An isoleucine on a helix, flanked by charged side chains, marks this site on a YceI family protein from Cellvibrionales. The binder is a nanobody of 119 residues.

Target sequence: MKKLFCAAALALAASGLNALEMDSSRSTLNITSVKNDRFAELFTFEKVAGSIDDASGKATIEIALDSINSGIEIRDERMRKYLFDTAQYKTANFVADVDLESVSALKAGEQQAVELKGELTLNGNTVPMVFQTQVTRLSGGELSVATVTPGFIDVTRHKLAPGIGKLRSLAGLNNISLAVPVTFSVIFK

Starting nanobody: EVQLVESGGGVVQPGGSLRLSCAASGSFFSDSELAWYRQAPGKQRELVALIDKEADTTSADSVKGRFTISRVNAKDTVYLQMNSLRPEDTALYYCYMFREYGDRPHQYWGQGTLVTVSS

All structures and outcomes here are computed, not measured, and real binding may differ. Numbering runs sequentially along each chain, not by an antibody scheme. Mutations are made in the baseline, the best nanobody so far.

Could p.Thr58Asp + p.Tyr96Trp give the binder a tighter hold on the target? No, the predicted hold is looser, and the baseline stays. Binder Thr58 hydrogen-bonds to target Lys81, and binder Tyr96 rests against target Ile74. The mutant cannot be placed reliably, but aspartate may be repelled by nearby target Glu77, or tryptophan may be too bulky.

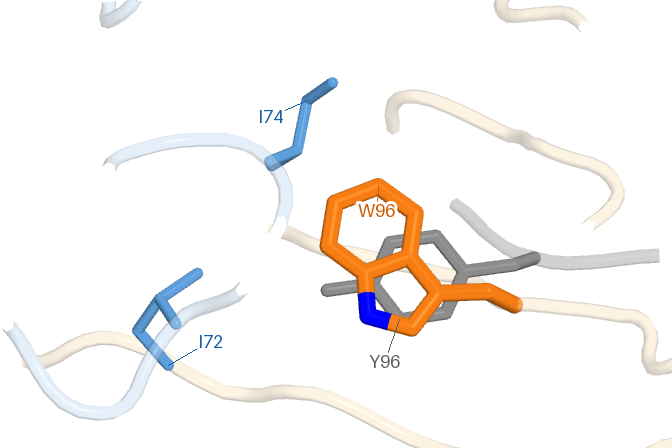
Mutation p.Tyr96Trp beside target Ile72 and Ile74, with the old side chain gray, the new one orange and target residues blue. Throughout, dashed lines are the polar contacts of just the one model drawn; the description keeps to bonds found in a majority of the models.

What does p.Asp52Ser + p.Phe98Arg do to affinity? It reduces predicted affinity, so neither mutation is kept. Binder Asp52 forms a salt bridge with target Lys166 and a hydrogen bond with target Tyr82, while binder Phe98 covers target Ile72 and Ile74. The new contacts are uncertain; removing a paired charge and putting a charge against hydrophobic residues could both be costly.

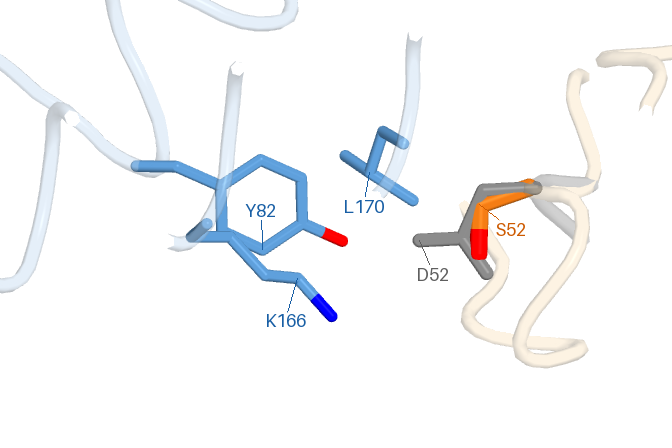
Mutation p.Asp52Ser, overlaid on the earlier pose, with target Tyr82, Lys166 and Leu170.

Does p.Asp31Phe + p.Glu100Asn + p.Asp103Trp compromise binding relative to the baseline? Yes, modelled binding weakens, and the design is dropped. Binder Asp31 has no steady partner, binder Asp103 lies against target Phe39, and binder Glu100 forms salt bridges with target Lys35, Arg75 and Arg78. Neutral asparagine cannot replace those bridges, a plausible cause, though no dependable pose confirms it.

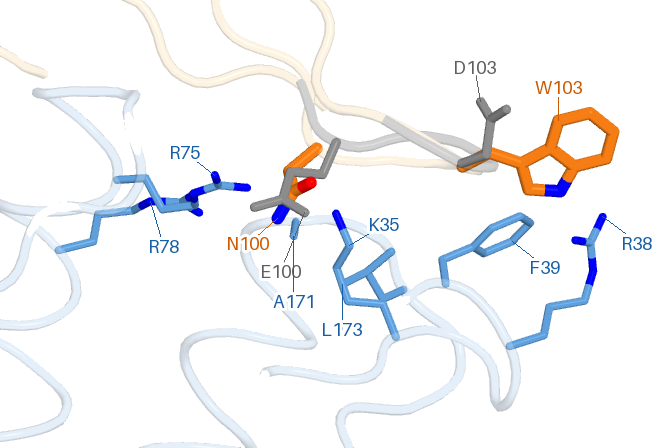
Mutations p.Glu100Asn + p.Asp103Trp, overlaid on the earlier pose, with target Lys35, Phe39, Arg75 and Arg78.

Could p.Leu50Met + p.Asp103Tyr tighten the hold? No, the expected hold stays similar, and the baseline stands. Binder Leu50 sits against target Ile74 and Glu77. Methionine might preserve that packing, and tyrosine might suit target Phe39, but the mutant's placement is too uncertain to tell.

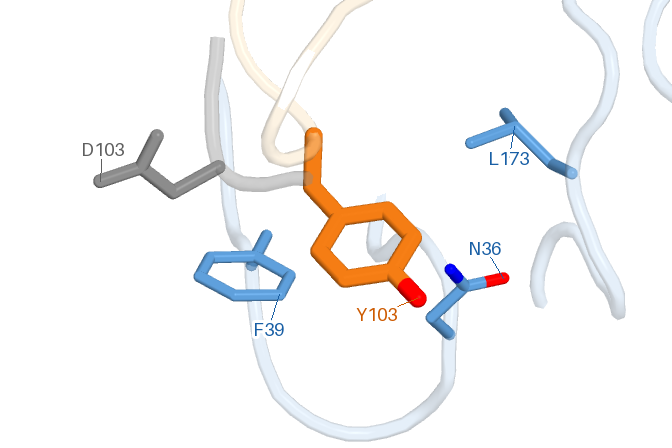
Mutation p.Asp103Tyr with target Asn36, Phe39 and Leu173.

How does p.Glu54Asp + p.Pro105Tyr affect affinity? It raises predicted affinity, and both mutations enter the baseline. In CDR2, the shorter Asp54 keeps the salt bridge to target Lys166. In CDR3, Tyr105 meets target Ile72 as proline does, perhaps with a broader surface. Elsewhere, binder Asp56 gains a hydrogen bond to target Tyr82, and binder Glu100 loses its bridge to target Lys35 but escapes the like charge of target Glu41. Neither mutation can be credited alone.

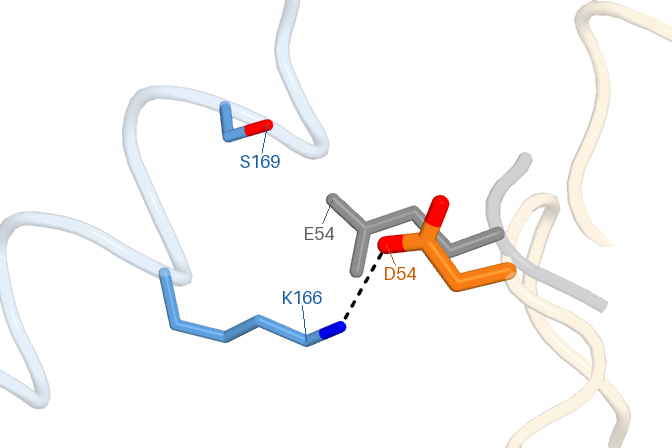
Mutation p.Glu54Asp with target Lys166 and Ser169.

Does p.Ala55Gly + p.Thr58Trp + p.Asp103Gly compromise binding? Yes, predicted binding is far weaker, and the baseline is unchanged. Binder Ala55 makes no lasting contact, whereas binder Thr58 and Asp103 engage target Lys81 and Phe39, respectively. The glycines might loosen their loops, but without a trustworthy pose the contacts do not explain the loss.

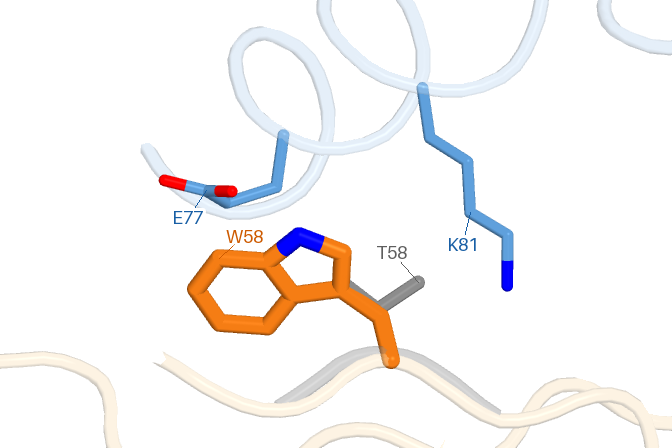
Mutation p.Thr58Trp, superimposed on the earlier pose, with target Glu77 and Lys81.

Could p.Lys53Arg + p.Asp54Gly give a firmer hold? No, the computed hold is much looser, so both are discarded. Binder Lys53 leans on target Leu170 and hydrogen-bonds to its backbone, and binder Asp54 pairs with target Lys166. The new arrangement is unresolved, but glycine cannot form that salt bridge, and arginine may fit differently despite keeping the charge.

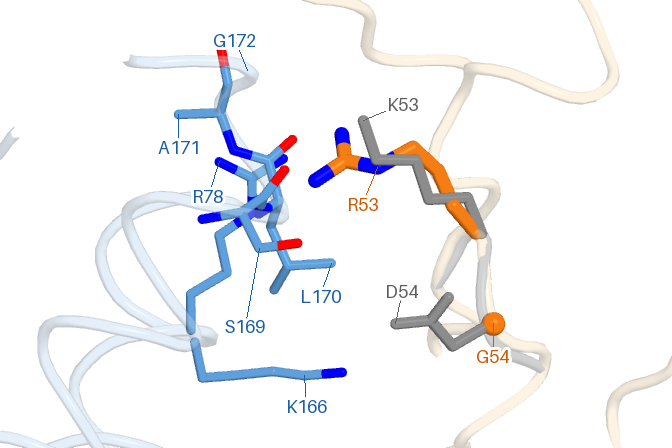
Mutations p.Lys53Arg + p.Asp54Gly, overlaid on the earlier pose, with target Lys166, Ser169 and Leu170.

What does p.Leu50Tyr + p.Lys53Tyr + p.Gly102Arg do to affinity? It sharply reduces predicted affinity, and nothing carries forward. The tyrosines replace binder side chains lying against target Ile74, Glu77 and Leu170, while binder Gly102 only grazes the target around Asn36 and Gly172. Every mutation adds bulk, so crowding is a reasonable guess, although the mutant has no reliable placement.

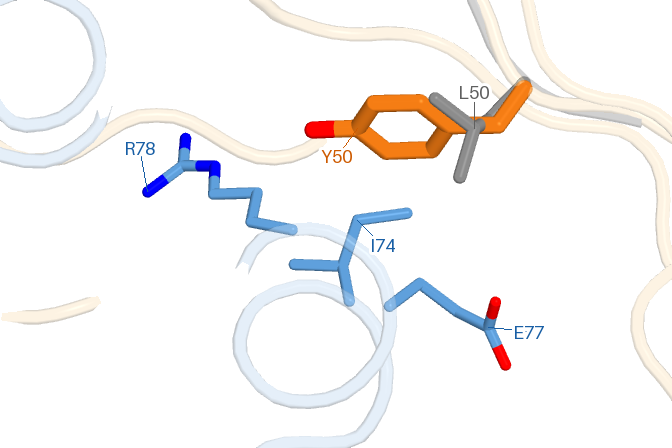
Mutation p.Leu50Tyr, superimposed on the earlier pose, with target Ile74, Glu77 and Arg78.

Does p.Asp52Arg + p.Asp56Phe compromise binding relative to the baseline? Yes, expected binding weakens, and the baseline remains. Binder Asp52 and Asp56 pair with target Lys166 and Lys81, respectively, and both hydrogen-bond to target Tyr82. Neither replacement finds a steady partner. The nanobody shifts, its Lys53 leaving target Leu170, and new hydrogen bonds to target Glu73 and Glu77 apparently fail to compensate. This suggests that the acids anchor CDR2 on a positively charged patch.

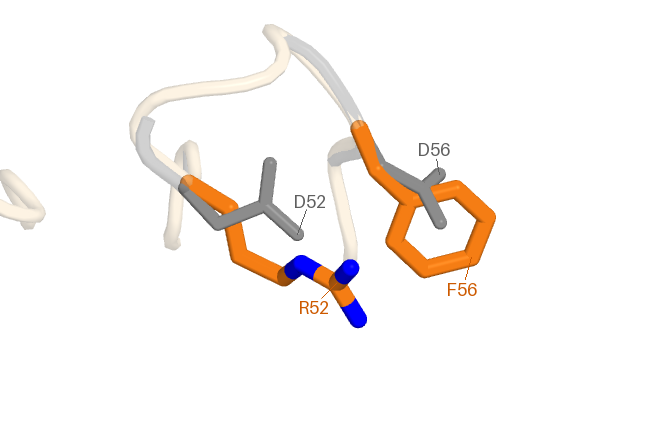
Mutations p.Asp52Arg + p.Asp56Phe, with the old binder overlaid on the new pose and no target residue near enough to draw.

Could p.Asp56Trp + p.Thr58Trp strengthen the hold? No, the predicted hold is far looser, and the design is set aside. Binder Asp56 and Thr58 both make polar contacts with target Lys81. No clear pose emerges, but large neighboring rings may crowd this spot while depriving the lysine of its countercharge.

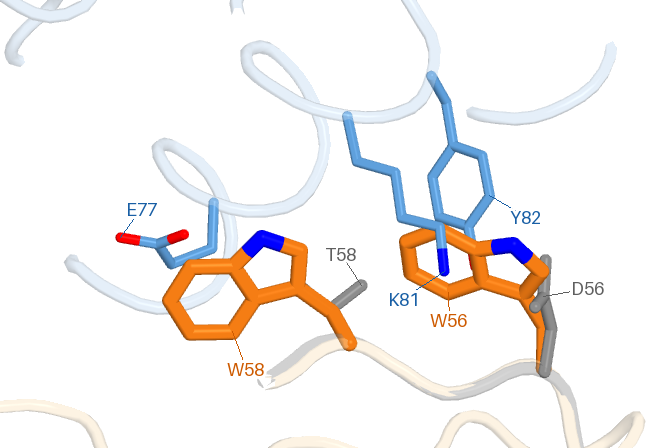
Mutations p.Asp56Trp + p.Thr58Trp, overlaid on the earlier pose, with target Glu77, Lys81 and Tyr82.

What happens to affinity with p.Asp56Glu + p.Asp103Asn? Computed affinity falls steeply, so the baseline stays. Glutamate keeps the charge of binder Asp56, but its extra length may spoil the geometry with target Lys81 and Tyr82. Asparagine removes a binder charge beside target Phe39. With the new contacts unknown, the loss cannot be assigned to either mutation.

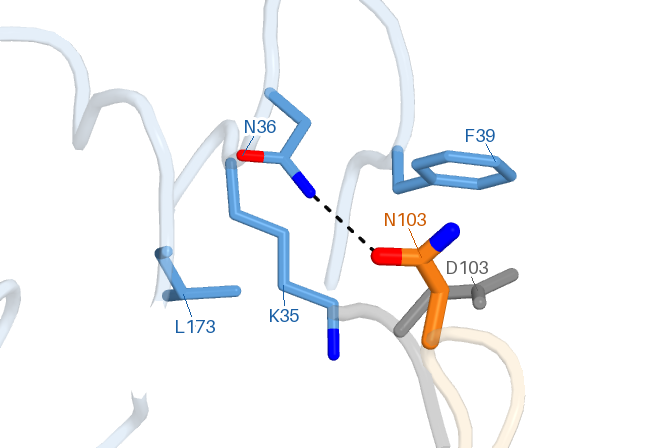
Mutation p.Asp103Asn with target Lys35, Asn36, Phe39 and Leu173.

Does p.Glu33Ala + p.Thr58Trp + p.Arg104Leu compromise binding? No, it is a large predicted improvement and becomes the baseline. Binder Glu33 forms a salt bridge with target Arg78; Ala33 merely brushes that residue, and binder Asp52 switches to it from target Lys166. Binder Trp58 trades threonine's bond to target Lys81 for packing and a hydrogen bond with target Glu77. Binder position 104 has no steady contact before or after.

Alanine may free the arginine for its new partner while tryptophan covers more of the helix. Since p.Thr58Trp also appears in designs that fare much worse, the accompanying mutations evidently matter.

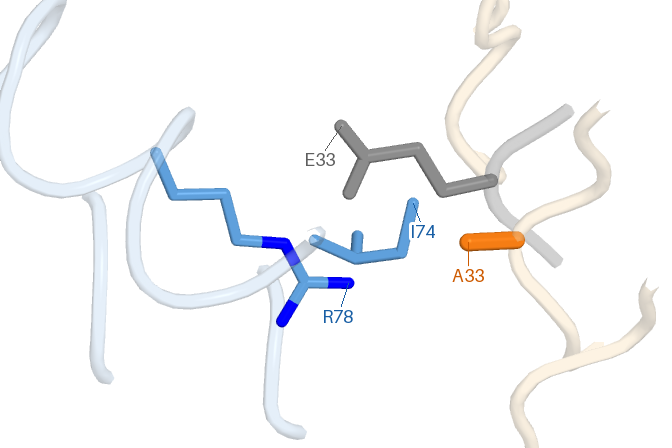
Mutation p.Glu33Ala with target Ile74 and Arg78.

Could p.Lys53Ile + p.Phe98Leu give the binder a tighter hold? No, the modelled hold is about the same, and neither is adopted. Binder Ile53 still touches target Leu170 but loses lysine's hydrogen bond to its backbone. Binder Leu98 covers target Ile72 and Ile74 as phenylalanine does. Preserved hydrophobic packing may explain the even result.

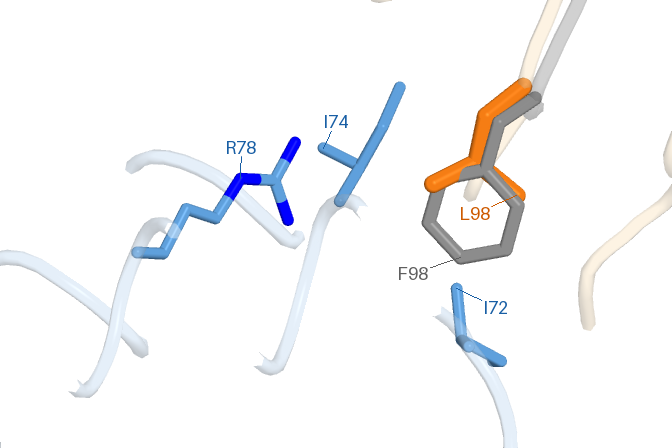
Mutation p.Phe98Leu with target Ile72, Ile74 and Arg78.

What does p.Phe98Leu + p.Asp103Gly do to affinity? It raises predicted affinity, and both join the baseline. Binder Leu98 again meets target Ile72 and Ile74, and binder Ala33 settles against the latter. Binder Gly103 gives up contact with target Phe39 but retains a backbone hydrogen bond to target Lys35, which needs no binder side chain. Glycine may help this loop settle, though it also occurs in an earlier, much poorer design and is never tested alone.

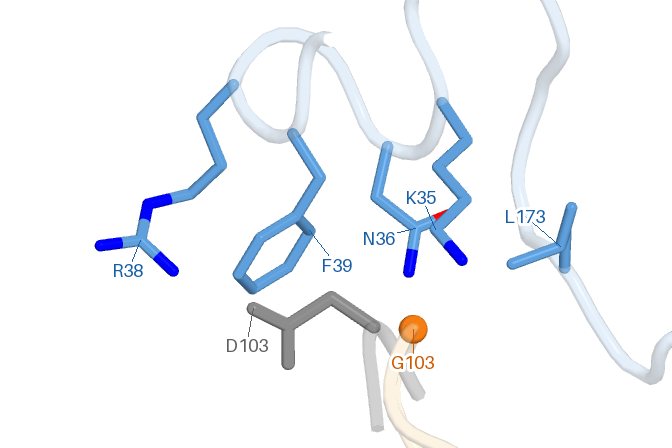
Mutation p.Asp103Gly with target Lys35, Asn36, Arg38 and Phe39.

Does p.Asp52Asn + p.Asp54Glu compromise binding relative to the baseline? Yes, predicted binding suffers badly, and both are dropped. Binder Asp52 pairs with target Arg78, and binder Asp54 with target Lys166. The mutant's pose is uncertain. Because Glu54 makes the same bridge in the starting nanobody, the lost charge at binder position 52 seems the likelier cause, though both may contribute.

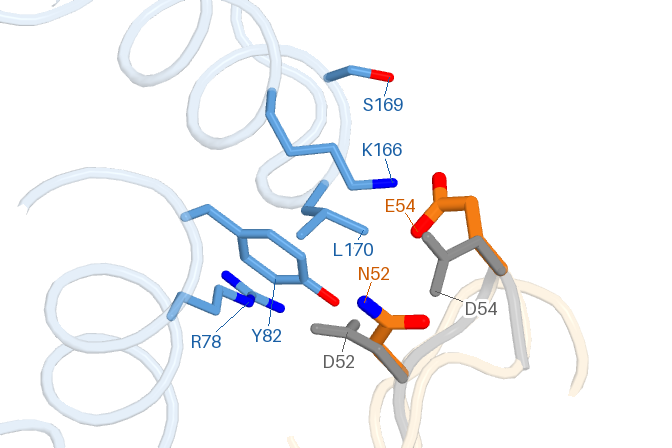
Mutations p.Asp52Asn + p.Asp54Glu, overlaid on the earlier pose, with target Arg78, Tyr82, Lys166 and Leu170.

The best design overall carries p.Glu33Ala + p.Glu54Asp + p.Thr58Trp + p.Phe98Leu + p.Asp103Gly + p.Arg104Leu + p.Pro105Tyr. Its interface is confidently modelled, and it is predicted to bind far better than the starting nanobody.

Final sequence: EVQLVESGGGVVQPGGSLRLSCAASGSFFSDSALAWYRQAPGKQRELVALIDKDADTWSADSVKGRFTISRVNAKDTVYLQMNSLRPEDTALYYCYMLREYGGLYHQYWGQGTLVTVSS

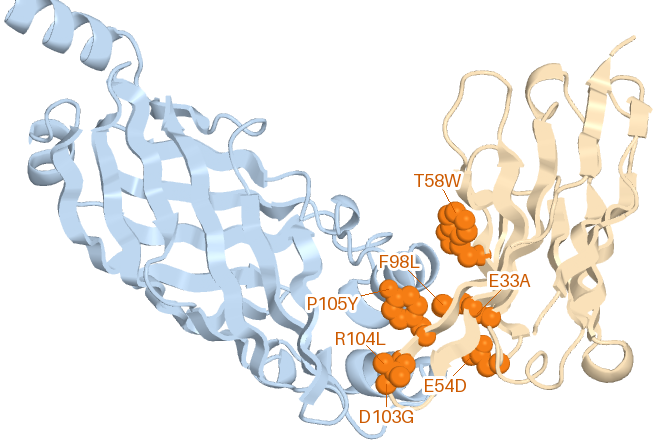
The whole final complex, with the target pale blue, the binder pale orange and side chains that differ from the start as orange spheres.

The predictions favor a binder that covers target Ile72 and Ile74 with nonpolar or aromatic side chains, here Ala33, Leu50, Tyr96, Leu98 and Tyr105. Around that patch, binder Trp58 meets target Glu77, binder Lys53 rests on target Leu170, and binder Leu104 ends up against target Phe39. The target's basic residues call for acids: binder Asp52 and Glu100 for target Arg78, binder Asp54 for target Lys166, and binder Asp56 for target Lys81.

Because the mutations come in groups, rules for single positions remain inferences. Within that limit, the predictions favor short aspartates at binder positions 52, 54 and 56. They argue against removing the interface charges at those positions or at 100, placing a charge at 98, or adding bulk at 50, 53 and 102 together.